Target, a CheW-like domain-containing protein from Verrucomicrobiota: MKHRQFITFFIGDDLFGVDILLVREINRNFEVTPVDRAPSFVHGLLNLRGQIVTVINLALRLGLESKSPSSKTCSIIFKTNKDLSALQIEDFSQETSPDLVGLLVDKVGDVLIFDEEDIDHMPILSERIGSKFVNGVIKLNDRLLVTLNVSALFEFN

Starting binder, a 124-residue nanobody: QVQLVESGGGLVQAGDSLTLSCAASGRTSSILTMGWFRQHPGKEREFVASINWGLRDTYYADSVKGRFTISRDDVKNMVYLQMNSLKPEDTAVYYCAAAELLGENTDPEDYDYWGQGTQVTVSS

Predicted structure:
């Protein structure tokens, strides 16, 4: 039986998650250099210790309402595809991006652990969120956890 | 809220080994990084080691690399610092810390919760 660990995060009251193995770093530094003529959901370029990370606003990417940053606002920065392959994890097929990329989120939640069987890969989705960005849904006691297709989020242009 | 309690400090001789433990309680599911810092008399706290939740990434200060090992028991909510080949300059108060951030987290300001510290004294 295979267990999956998800880092969870919020946009408003909506709960999202990704496999924690995809994550390189989570920090509170969301100060960026704007990018002219980028899509509106591109937050900007973050300088992470000399490396440039393209950060997108997750709310805007999903077509949800975006709120002003608060003290809880975080950037979730992903491992690159090269980083992931270097880990040599068996039966791990998820991808992120060839480049350093990140998501701006309203607030980070808990790390949650599920069996692979708990993930509904063919959920009945609300019209608010495009199905291409959803990897699956997990039913919690009081809400749904929407797992995101990270590579799809960063496929633009 | 999260509470951290260190244990395992004491007086040892140079060359000895010692294991520090840190027990976390409260809302521990929000903790993404655990770390150890130490404070020499009259000095600022300095980074010793850190470990990320579930990713098994560990980071060490140069002064302890190869001698100290940080480890984590997620079931017991425990973090350990195995200290081998202790030197008199390792004498300090050792602090456990926890962050709701993920990364190397070598800066004390990255950490949201702190223990009260445990004294380690290494005699020559």
């Amino acid at each position: 039986m295979k267990h999956r660990q998800f880092i969870t995060f919020f946009i408003g009251d909506d709960l999202f998650g990704v496999d924690i193995l995809l994550v390189r770093e989570i920090n509170r530094n969301f100060e960026v250099t704007p990018v002219d003529r980028a899509p509106s959901f591109v937050h900007g370029l973050l300088n992470l210790r000399g490396q440039i990370v393209t950060v997108i606003n997750l709310a805007l990417r999903l077509g949800l309402e975006s709120k002003s940053p608060s003290s809880k606002t975080c950037s979730i920065i992903f491992k690159t595809n090269k980083d992931l392959s270097a880990l040599q994890i068996e039966d791990f097929s998820q991808e992120t991006s060839p480049d350093l990329v990140g998501l701006l989120v309203d607030k980070v939640g808990d790390v949650l652990i599920f069996d692979e069987e708990d993930i509904d890969h063919m959920p009945i989705l609300s019209e608010r969120i495009g199905s291409k960005f959803v990897n699956g849904v997990i039913k919690l006691n009081d809400r749904l956890l929407v797992t995101l297709n990270v590579s799809a989020l960063f496929e633009f242009n | 809220q999260v509470q951290l309690v260190e244990s395992g400090g004491g007086l040892v001789q140079a060359g000895d080994s010692l294991t520090l433990s840190c027990a976390a309680s409260g809302r521990t599911s929000s903790i993404l990084t655990m770390g150890w810092f130490r404070q020499h008399p009259g000095k600022e706290r300095e980074f010793v080691a850190s470990i990320n939740w579930g990713l098994r990434d560990t980071y060490y200060a140069d002064s302890v690399k190869g001698r100290f090992t940080i480890s984590r028991d997620d079931v017991k909510n425990m973090v350990y610092l195995q200290m081998n080949s202790l030197k008199p300059e390792d004498t300090a108060v050792y602090y456990c810390a926890a962050a709701e951030l993920l990364g190397e987290n070598t800066d004390p300001e990255d950490y949201d919760y702190w223990g009260q510290g445990t004294q380690v004294t290494v005699s020559s």

The site combined hydrophobic patches with two charged anchors. From the binder's CDR1, Arg27 and Ser29 met target Asp110, and Leu32 lay against Ile7. CDR2 covered target Ile20, Leu21 and Val111, while CDR3 followed the target's Ile26 and Asn27 strand and formed a salt bridge with Arg28. Numbering is sequential along each chain, not an antibody scheme. All structures and outcomes here were computed, not measured.

## Round 1: L102S

The binder first received L102S. Its Leu102, in CDR3, had rested on target Ile26 and shared a backbone hydrogen bond with it. The predicted outcome for binding was a decline from the starting design.

Ser102 kept both interactions, and contacts appeared elsewhere with target Ile20 and Arg49. The smaller, polar side chain probably buried less hydrophobic surface. The mutation was dropped.

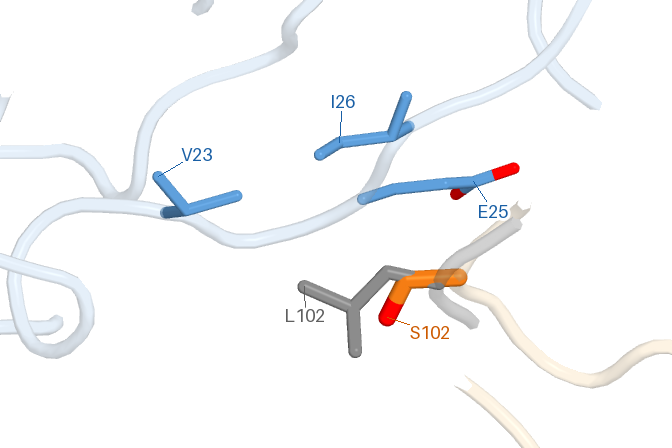
L102S, with the old side chain gray, the new one orange, and target Val23, Glu25 and Ile26 blue. The close-ups each come from a single predicted structure, whose polar contacts are dashed; the text follows the consensus of the predictions, so the two can differ.

## Round 2: S29Y/W53Y/L102Y

Tyrosines replaced binder Ser29, which hydrogen-bonded to target Asp110, and Trp53 and Leu102, which lay on target Val111 and Ile26. Predicted binding after S29Y/W53Y/L102Y was weaker, so the starting design stayed.

Tyr102 spread over target Ile20 and Val23 through Ile26, and Tyr53 added Ile20. Tyr29 gained a backbone bond to target Val111 but lost the hydrogen bond to Asp110, while binder Leu32 left Ile7. Those losses may have outweighed the gains.

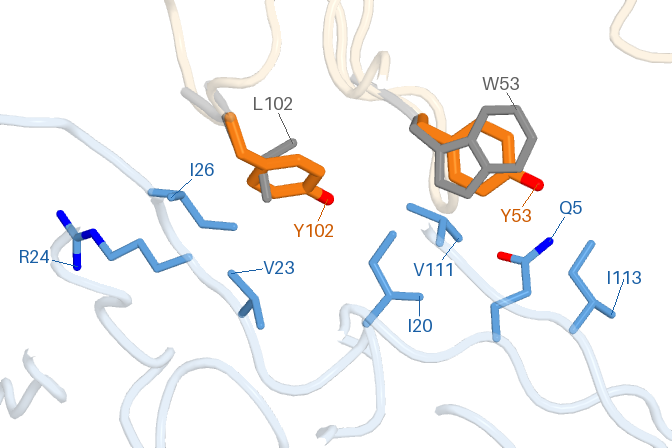
L102Y and W53Y beside target Ile20, Val23, Ile26 and Val111.

## Round 3: L55M/L101Q/D112Q

Binder Leu55 had covered target Ile20 and Leu21, Leu101 had leaned on Asn27 and Arg28, and Asp112 had paired with Arg28. With L55M/L101Q/D112Q in place, the target was predicted to be engaged far worse than by the starting design.

The variant could not be placed reliably and was discarded. Removing a charge and a hydrophobic neighbour from around target Arg28 was a plausible cause.

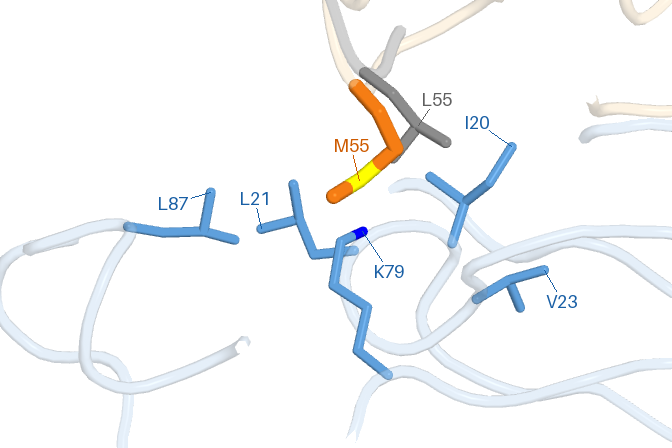
L55M, laid onto the earlier design's pose, near target Ile20, Leu21 and Leu87.

## Round 4: R27K/L101F/L102I

R27K/L101F/L102I altered the binder's salt bridge partner for target Asp110 and the two leucines lying along target Ile26 to Arg28. The computed verdict was strongly detrimental, and the starting design was retained.

No trustworthy binding arrangement emerged, so contacts could not explain the result. Each mutation preserved charge or hydrophobicity, suggesting that shape mattered too.

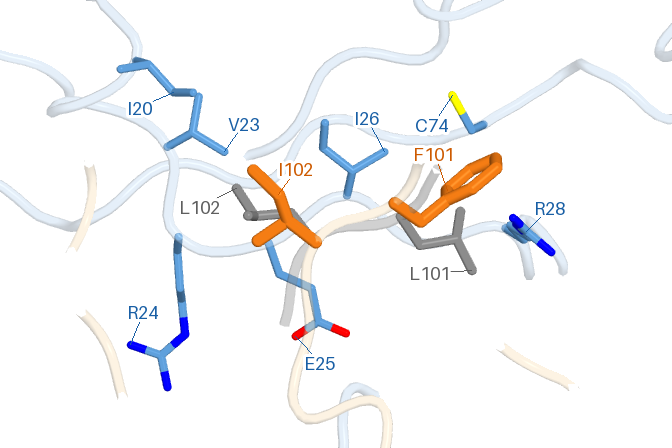
L102I and L101F with target Val23, Ile26, Arg28 and Cys74.

## Round 5: R56G/L101I

Binder Arg56, in CDR2, had no stable partner, while Leu101 touched target Asn27 and Arg28. Per the model, R56G/L101I probably boosted affinity, and it became the best design so far.

Ile101 lay against target Ile26 and Arg28, and Gly56 made no lasting contact. Binder Leu55 gained target Leu87, while Leu32 lost Ile7. Isoleucine's branch near the backbone may have fitted Ile26 better, though neither mutation was tested alone.

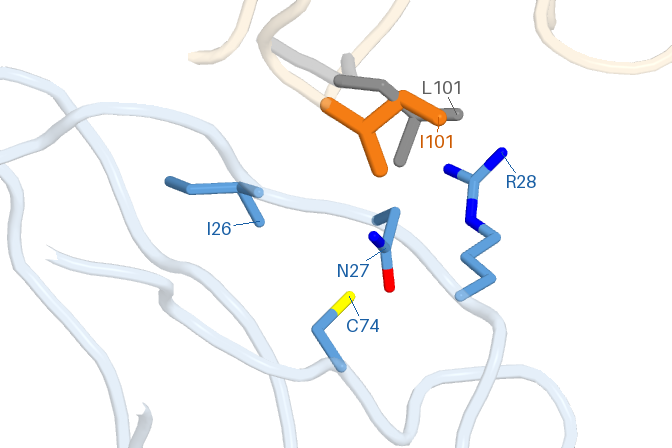
L101I beside target Ile26, Asn27, Arg28 and Cys74.

## Round 6: I101L/L102R

The next change, I101L/L102R, replaced two binder residues on target Ile26, of which Ile101 also touched Arg28. The predicted outcome was a steep decline from the best design so far, and neither mutation was kept.

Leu101 returned to target Asn27 and Arg28. Arg102 held on to Ile26 but brought its positive charge near target Lys79. Both repulsion and the lost packing at position 101 could have contributed.

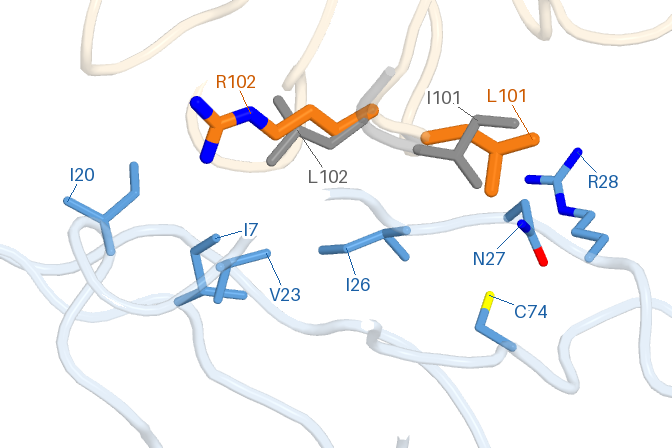
L102R and I101L among target Ile20, Val23, Ile26 and Arg28.

## Round 7: I101S

A single mutation shortened binder Ile101, which sat against target Ile26 and Arg28. Modelled binding after I101S was much weaker, so isoleucine stayed.

Serine only grazed those two residues. This isolated change suggested that the position needed enough nonpolar bulk to reach them.

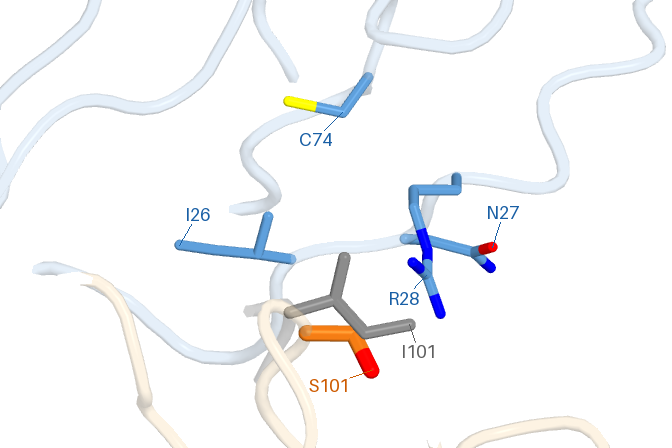
I101S near target Ile26, Asn27, Arg28 and Cys74.

## Round 8: W53R

In the best design so far, binder Trp53 of CDR2 merely brushed target Ile20. With W53R in place, the target was predicted to be engaged better, and the mutation was carried forward.

Arg53 packed against target Ile20 and Val111 without forming a salt bridge. Arginine's flexible hydrocarbon stem can lie on nonpolar residues while its charged tip stays in water, which may have suited this patch better than a rigid ring.

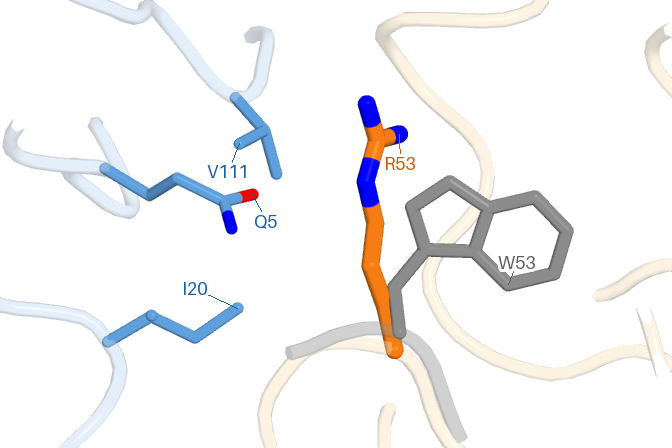
W53R beside target Gln5, Ile20 and Val111.

## Round 9: G54D/L55W/E104S

Binder Leu55 rested on target Leu21 and Leu87, while Gly54 and Glu104 skimmed target Ile20 and Arg49, respectively. The model judged G54D/L55W/E104S highly detrimental, and it was set aside.

Asp54 pressed on target Ile20, Trp55 traded Leu87 for Ile89, and Ser104 stayed marginal. Binder Ile101 also lost target Ile26. A charge against a hydrophobic residue, or a bulky ring shifting the fit, might have been responsible.

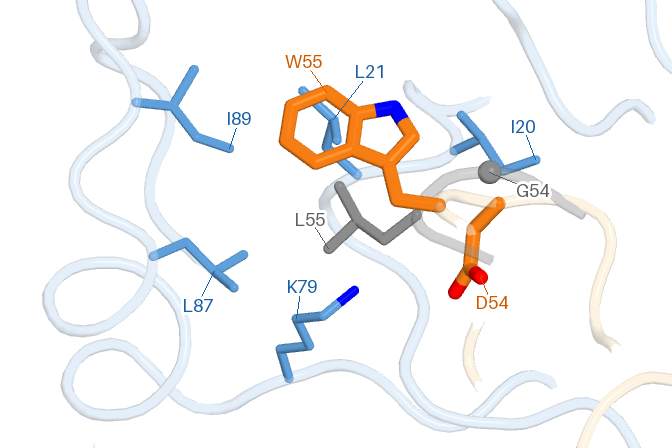
L55W and G54D with target Ile20, Leu21, Leu87 and Ile89.

## Round 10: S30N/R53H/L102I

Binder Ser30 lightly touched target Asp110, Arg53 covered Ile20 and Val111, and Leu102 now contacted Val23 as well as Ile26. According to the model, S30N/R53H/L102I probably lowered affinity sharply, and it was rejected.

Asn30 remained peripheral, and His53 added a hydrogen bond to target Gln5. Ile102 kept its backbone bond but packed against target Glu25 instead, so leaving its hydrophobic partners was one likely cost.

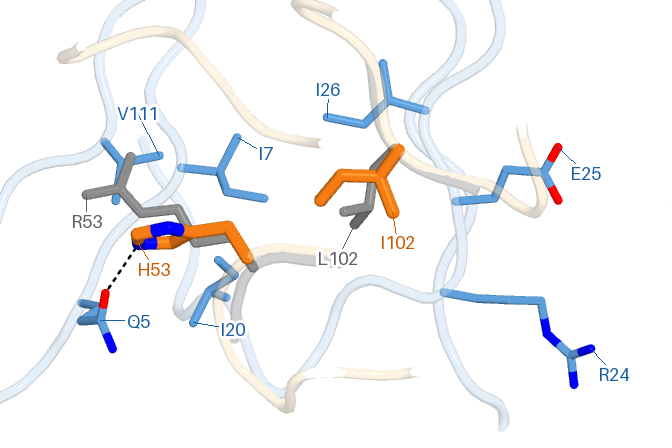
L102I and R53H near target Gln5, Ile20, Glu25 and Ile26.

## Round 11: S29I/L102M

The binder next received S29I/L102M. Its Ser29 had hydrogen-bonded to target Asp110 and, through the backbone, to Val111, while Leu102 lay on Val23 and Ile26. The predicted result was a large decline, so the pair was dropped.

Met102 kept its contacts and added target Ile7, but Ile29 lost both hydrogen bonds. Isoleucine has no hydroxyl to offer a carboxylate, which may have loosened CDR1.

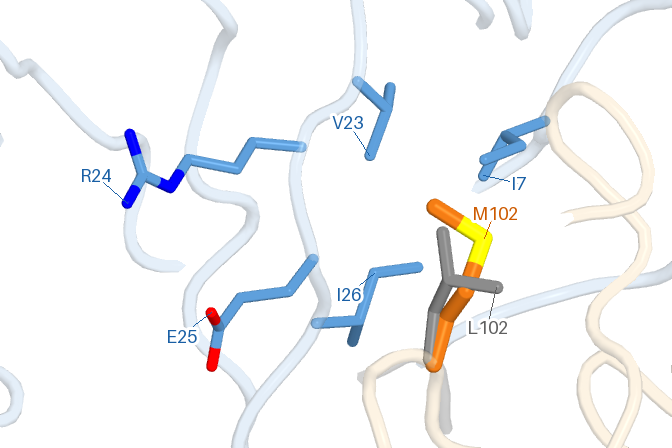
L102M beside target Ile7, Val23 and Ile26.

## Round 12: S30I/N52L/L102F

Binder Ser30 hardly reached target Asp110, Asn52 had no consistent contact, and Leu102 sat on Val23 and Ile26. Predicted binding after S30I/N52L/L102F was stronger, making this the best design so far.

Phe102 covered target Ile20 and Val23 through Ile26 with its backbone bond intact. Ile30 settled on target Gly109 and Asp110, while Leu52 found no partner. Broader packing in two loops probably helped, but the credit belonged to the set.

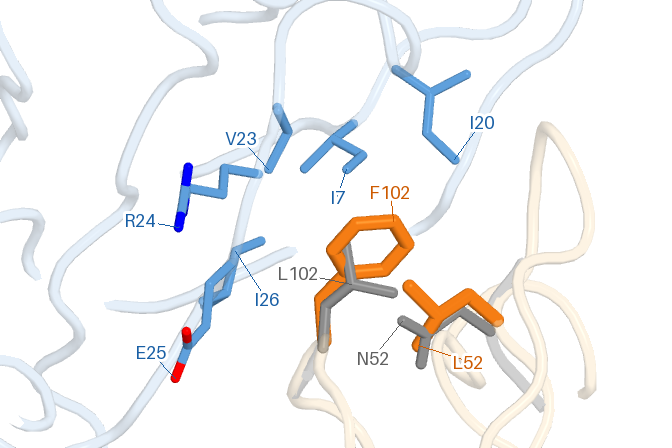
L102F and N52L with target Ile20, Val23, Arg24, Glu25 and Ile26.

## Round 13: I101W

Tryptophan replaced binder Ile101, still against target Ile26 and Arg28. With I101W in place, modelled engagement was far poorer than for the best design so far, and isoleucine was retained.

Trp101 added target Asn27 and Cys74, yet binder Ile30 lost Gly109. The large ring may have displaced the binder, a reminder that touching more residues need not mean fitting better.

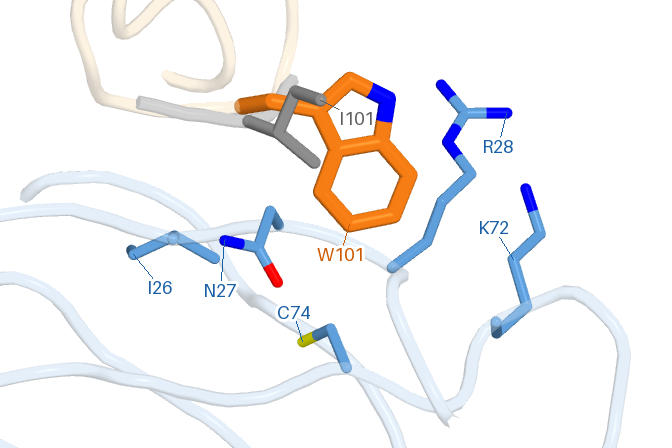
I101W among target Ile26, Asn27, Arg28 and Cys74.

## Round 14: S29N/G54F/D112E

Binder Ser29 bonded to target Asp110 and Val111, Gly54 grazed Gln5 and Ile20, and Asp112 paired with Arg28. The computed verdict on S29N/G54F/D112E was severely detrimental, and it went no further.

Phe54 reached target Ile20 and Val111, and binder Glu112 and Glu100 both formed salt bridges with Arg28. However, Asn29 kept only its hydrogen bond to Asp110, Ile30 lost its packing, and Arg53 left Ile20. The larger side chains may have disturbed their neighbours.

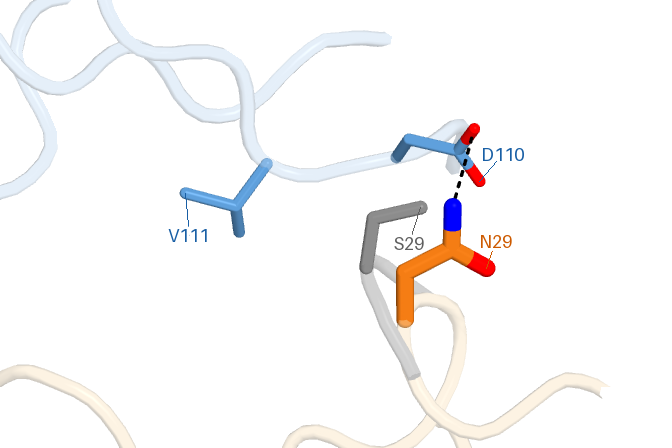
S29N beside target Asp110 and Val111.

## Round 15: L32F/G54R

Binder Leu32 only skimmed target Ile7, Ile26, Val108 and Val111, as Gly54 did Gln5 and Ile20. Per the model, L32F/G54R probably lowered affinity greatly, and it was discarded.

Both new side chains turned those glancing contacts into packing, Arg54 hydrogen-bonded to Gln5, and binder Phe102 gained Ile7. But binder Arg53 lost Ile20 and Val111, both now touched by Arg54, and Ile30 lost target Gly109. New contacts apparently came at the expense of established ones.

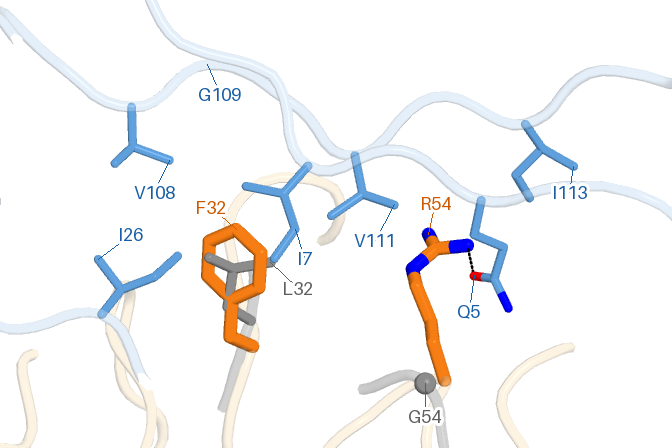
L32F and G54R with target Gln5, Ile7, Val108 and Val111.

## Round 16: I30Q/R53M/F102Y

I30Q/R53M/F102Y changed all three binder loops. Ile30 had covered target Gly109 and Asp110, Arg53 had met Ile20 and Val111, and Phe102 had spanned Ile20 and Val23 through Ile26. The expected outcome for binding was a steep decline, and none was kept.

Met53 and Tyr102 retained the same partners, whereas Gln30 scarcely reached Asp110. Lost packing there, or the cost of burying tyrosine's hydroxyl, could have explained the drop.

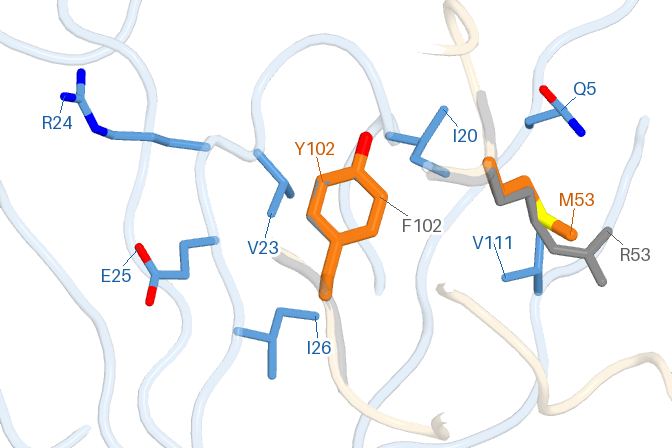
F102Y and R53M near target Ile20, Val23, Ile26 and Val111.

## Round 17: E109R

This mutation reversed the charge of binder Glu109, a CDR3 residue just brushing target Arg28. Predicted binding after E109R was about the same, and the best design so far stayed.

Arg109 made no lasting contact, so the position probably lay too far out for its charge to matter.

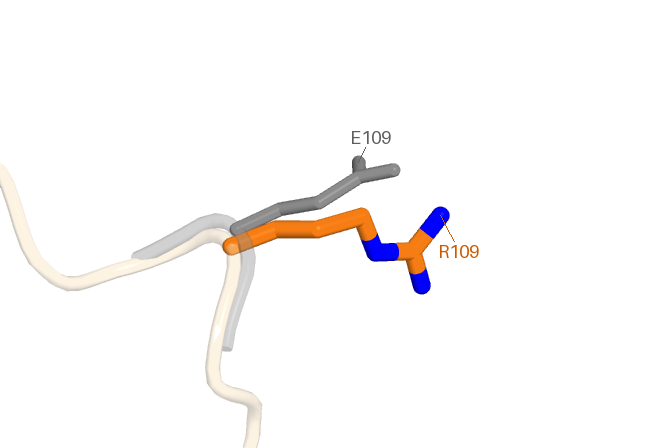
E109R, with no target residue close enough to draw.

## Round 18: E100D/D110G

The binder's Glu100 and its own Asp110, both in CDR3, lightly touched target Arg28, and Glu100 also grazed Val108. With E100D/D110G in place, the target was predicted to be engaged less well, and the pair was dropped.

Asp100 gained a salt bridge with Arg28, and Gly110 remained marginal. Binder Ile30 and Ile101, however, came away from target Asp110 and Ile26, which perhaps cost more than the charge pair returned.

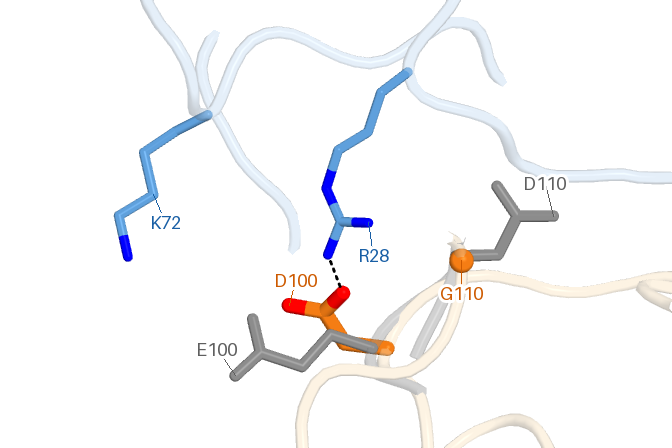
E100D and D110G near target Arg28 and Lys72.

## What the target favored

The best design overall carried S30I/N52L/W53R/R56G/L101I/L102F, from rounds 5, 8 and 12. Its interface was confidently modelled, and its predicted binding was far better than at the start.

Final sequence: QVQLVESGGGLVQAGDSLTLSCAASGRTSIILTMGWFRQHPGKEREFVASILRGLGDTYYADSVKGRFTISRDDVKNMVYLQMNSLKPEDTAVYYCAAAEIFGENTDPEDYDYWGQGTQVTVSS

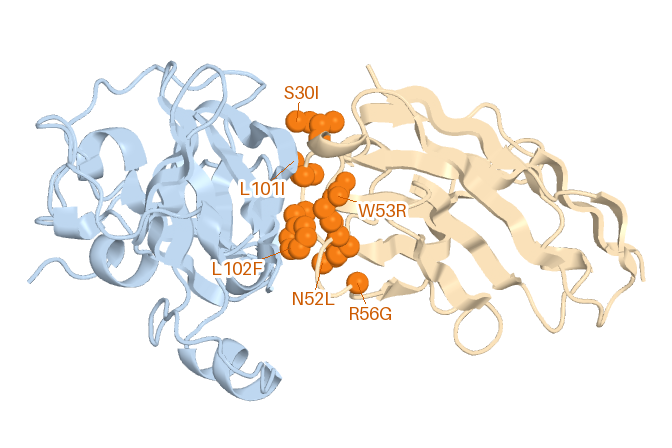
The whole final complex, with the target pale blue, the binder pale orange, and side chains that differ from the start as orange spheres.

The predictions favored a hydrophobic CDR3 centre on target Ile26: a medium, branched isoleucine at binder position 101, and phenylalanine at 102, spreading toward Ile20 and Val23 while keeping the backbone hydrogen bond. In CDR2, they favored long, flexible Arg53 across target Ile20 and Val111, and Leu55 on Leu21 and Leu87. In CDR1, small, polar Ser29 bonded to target Asp110 and Val111, beside nonpolar Ile30. Salt bridges from binder Arg27 to target Asp110 and from binder Asp112 to target Arg28 completed the interface.

The clearest things to avoid were serine at binder position 101 or 102 and tryptophan at 101. Combined mutations also argued, less directly, against replacing Ser29, enlarging Gly54 or placing a positive charge at 102. Overall, the predictions favored added packing that left the main anchors in place.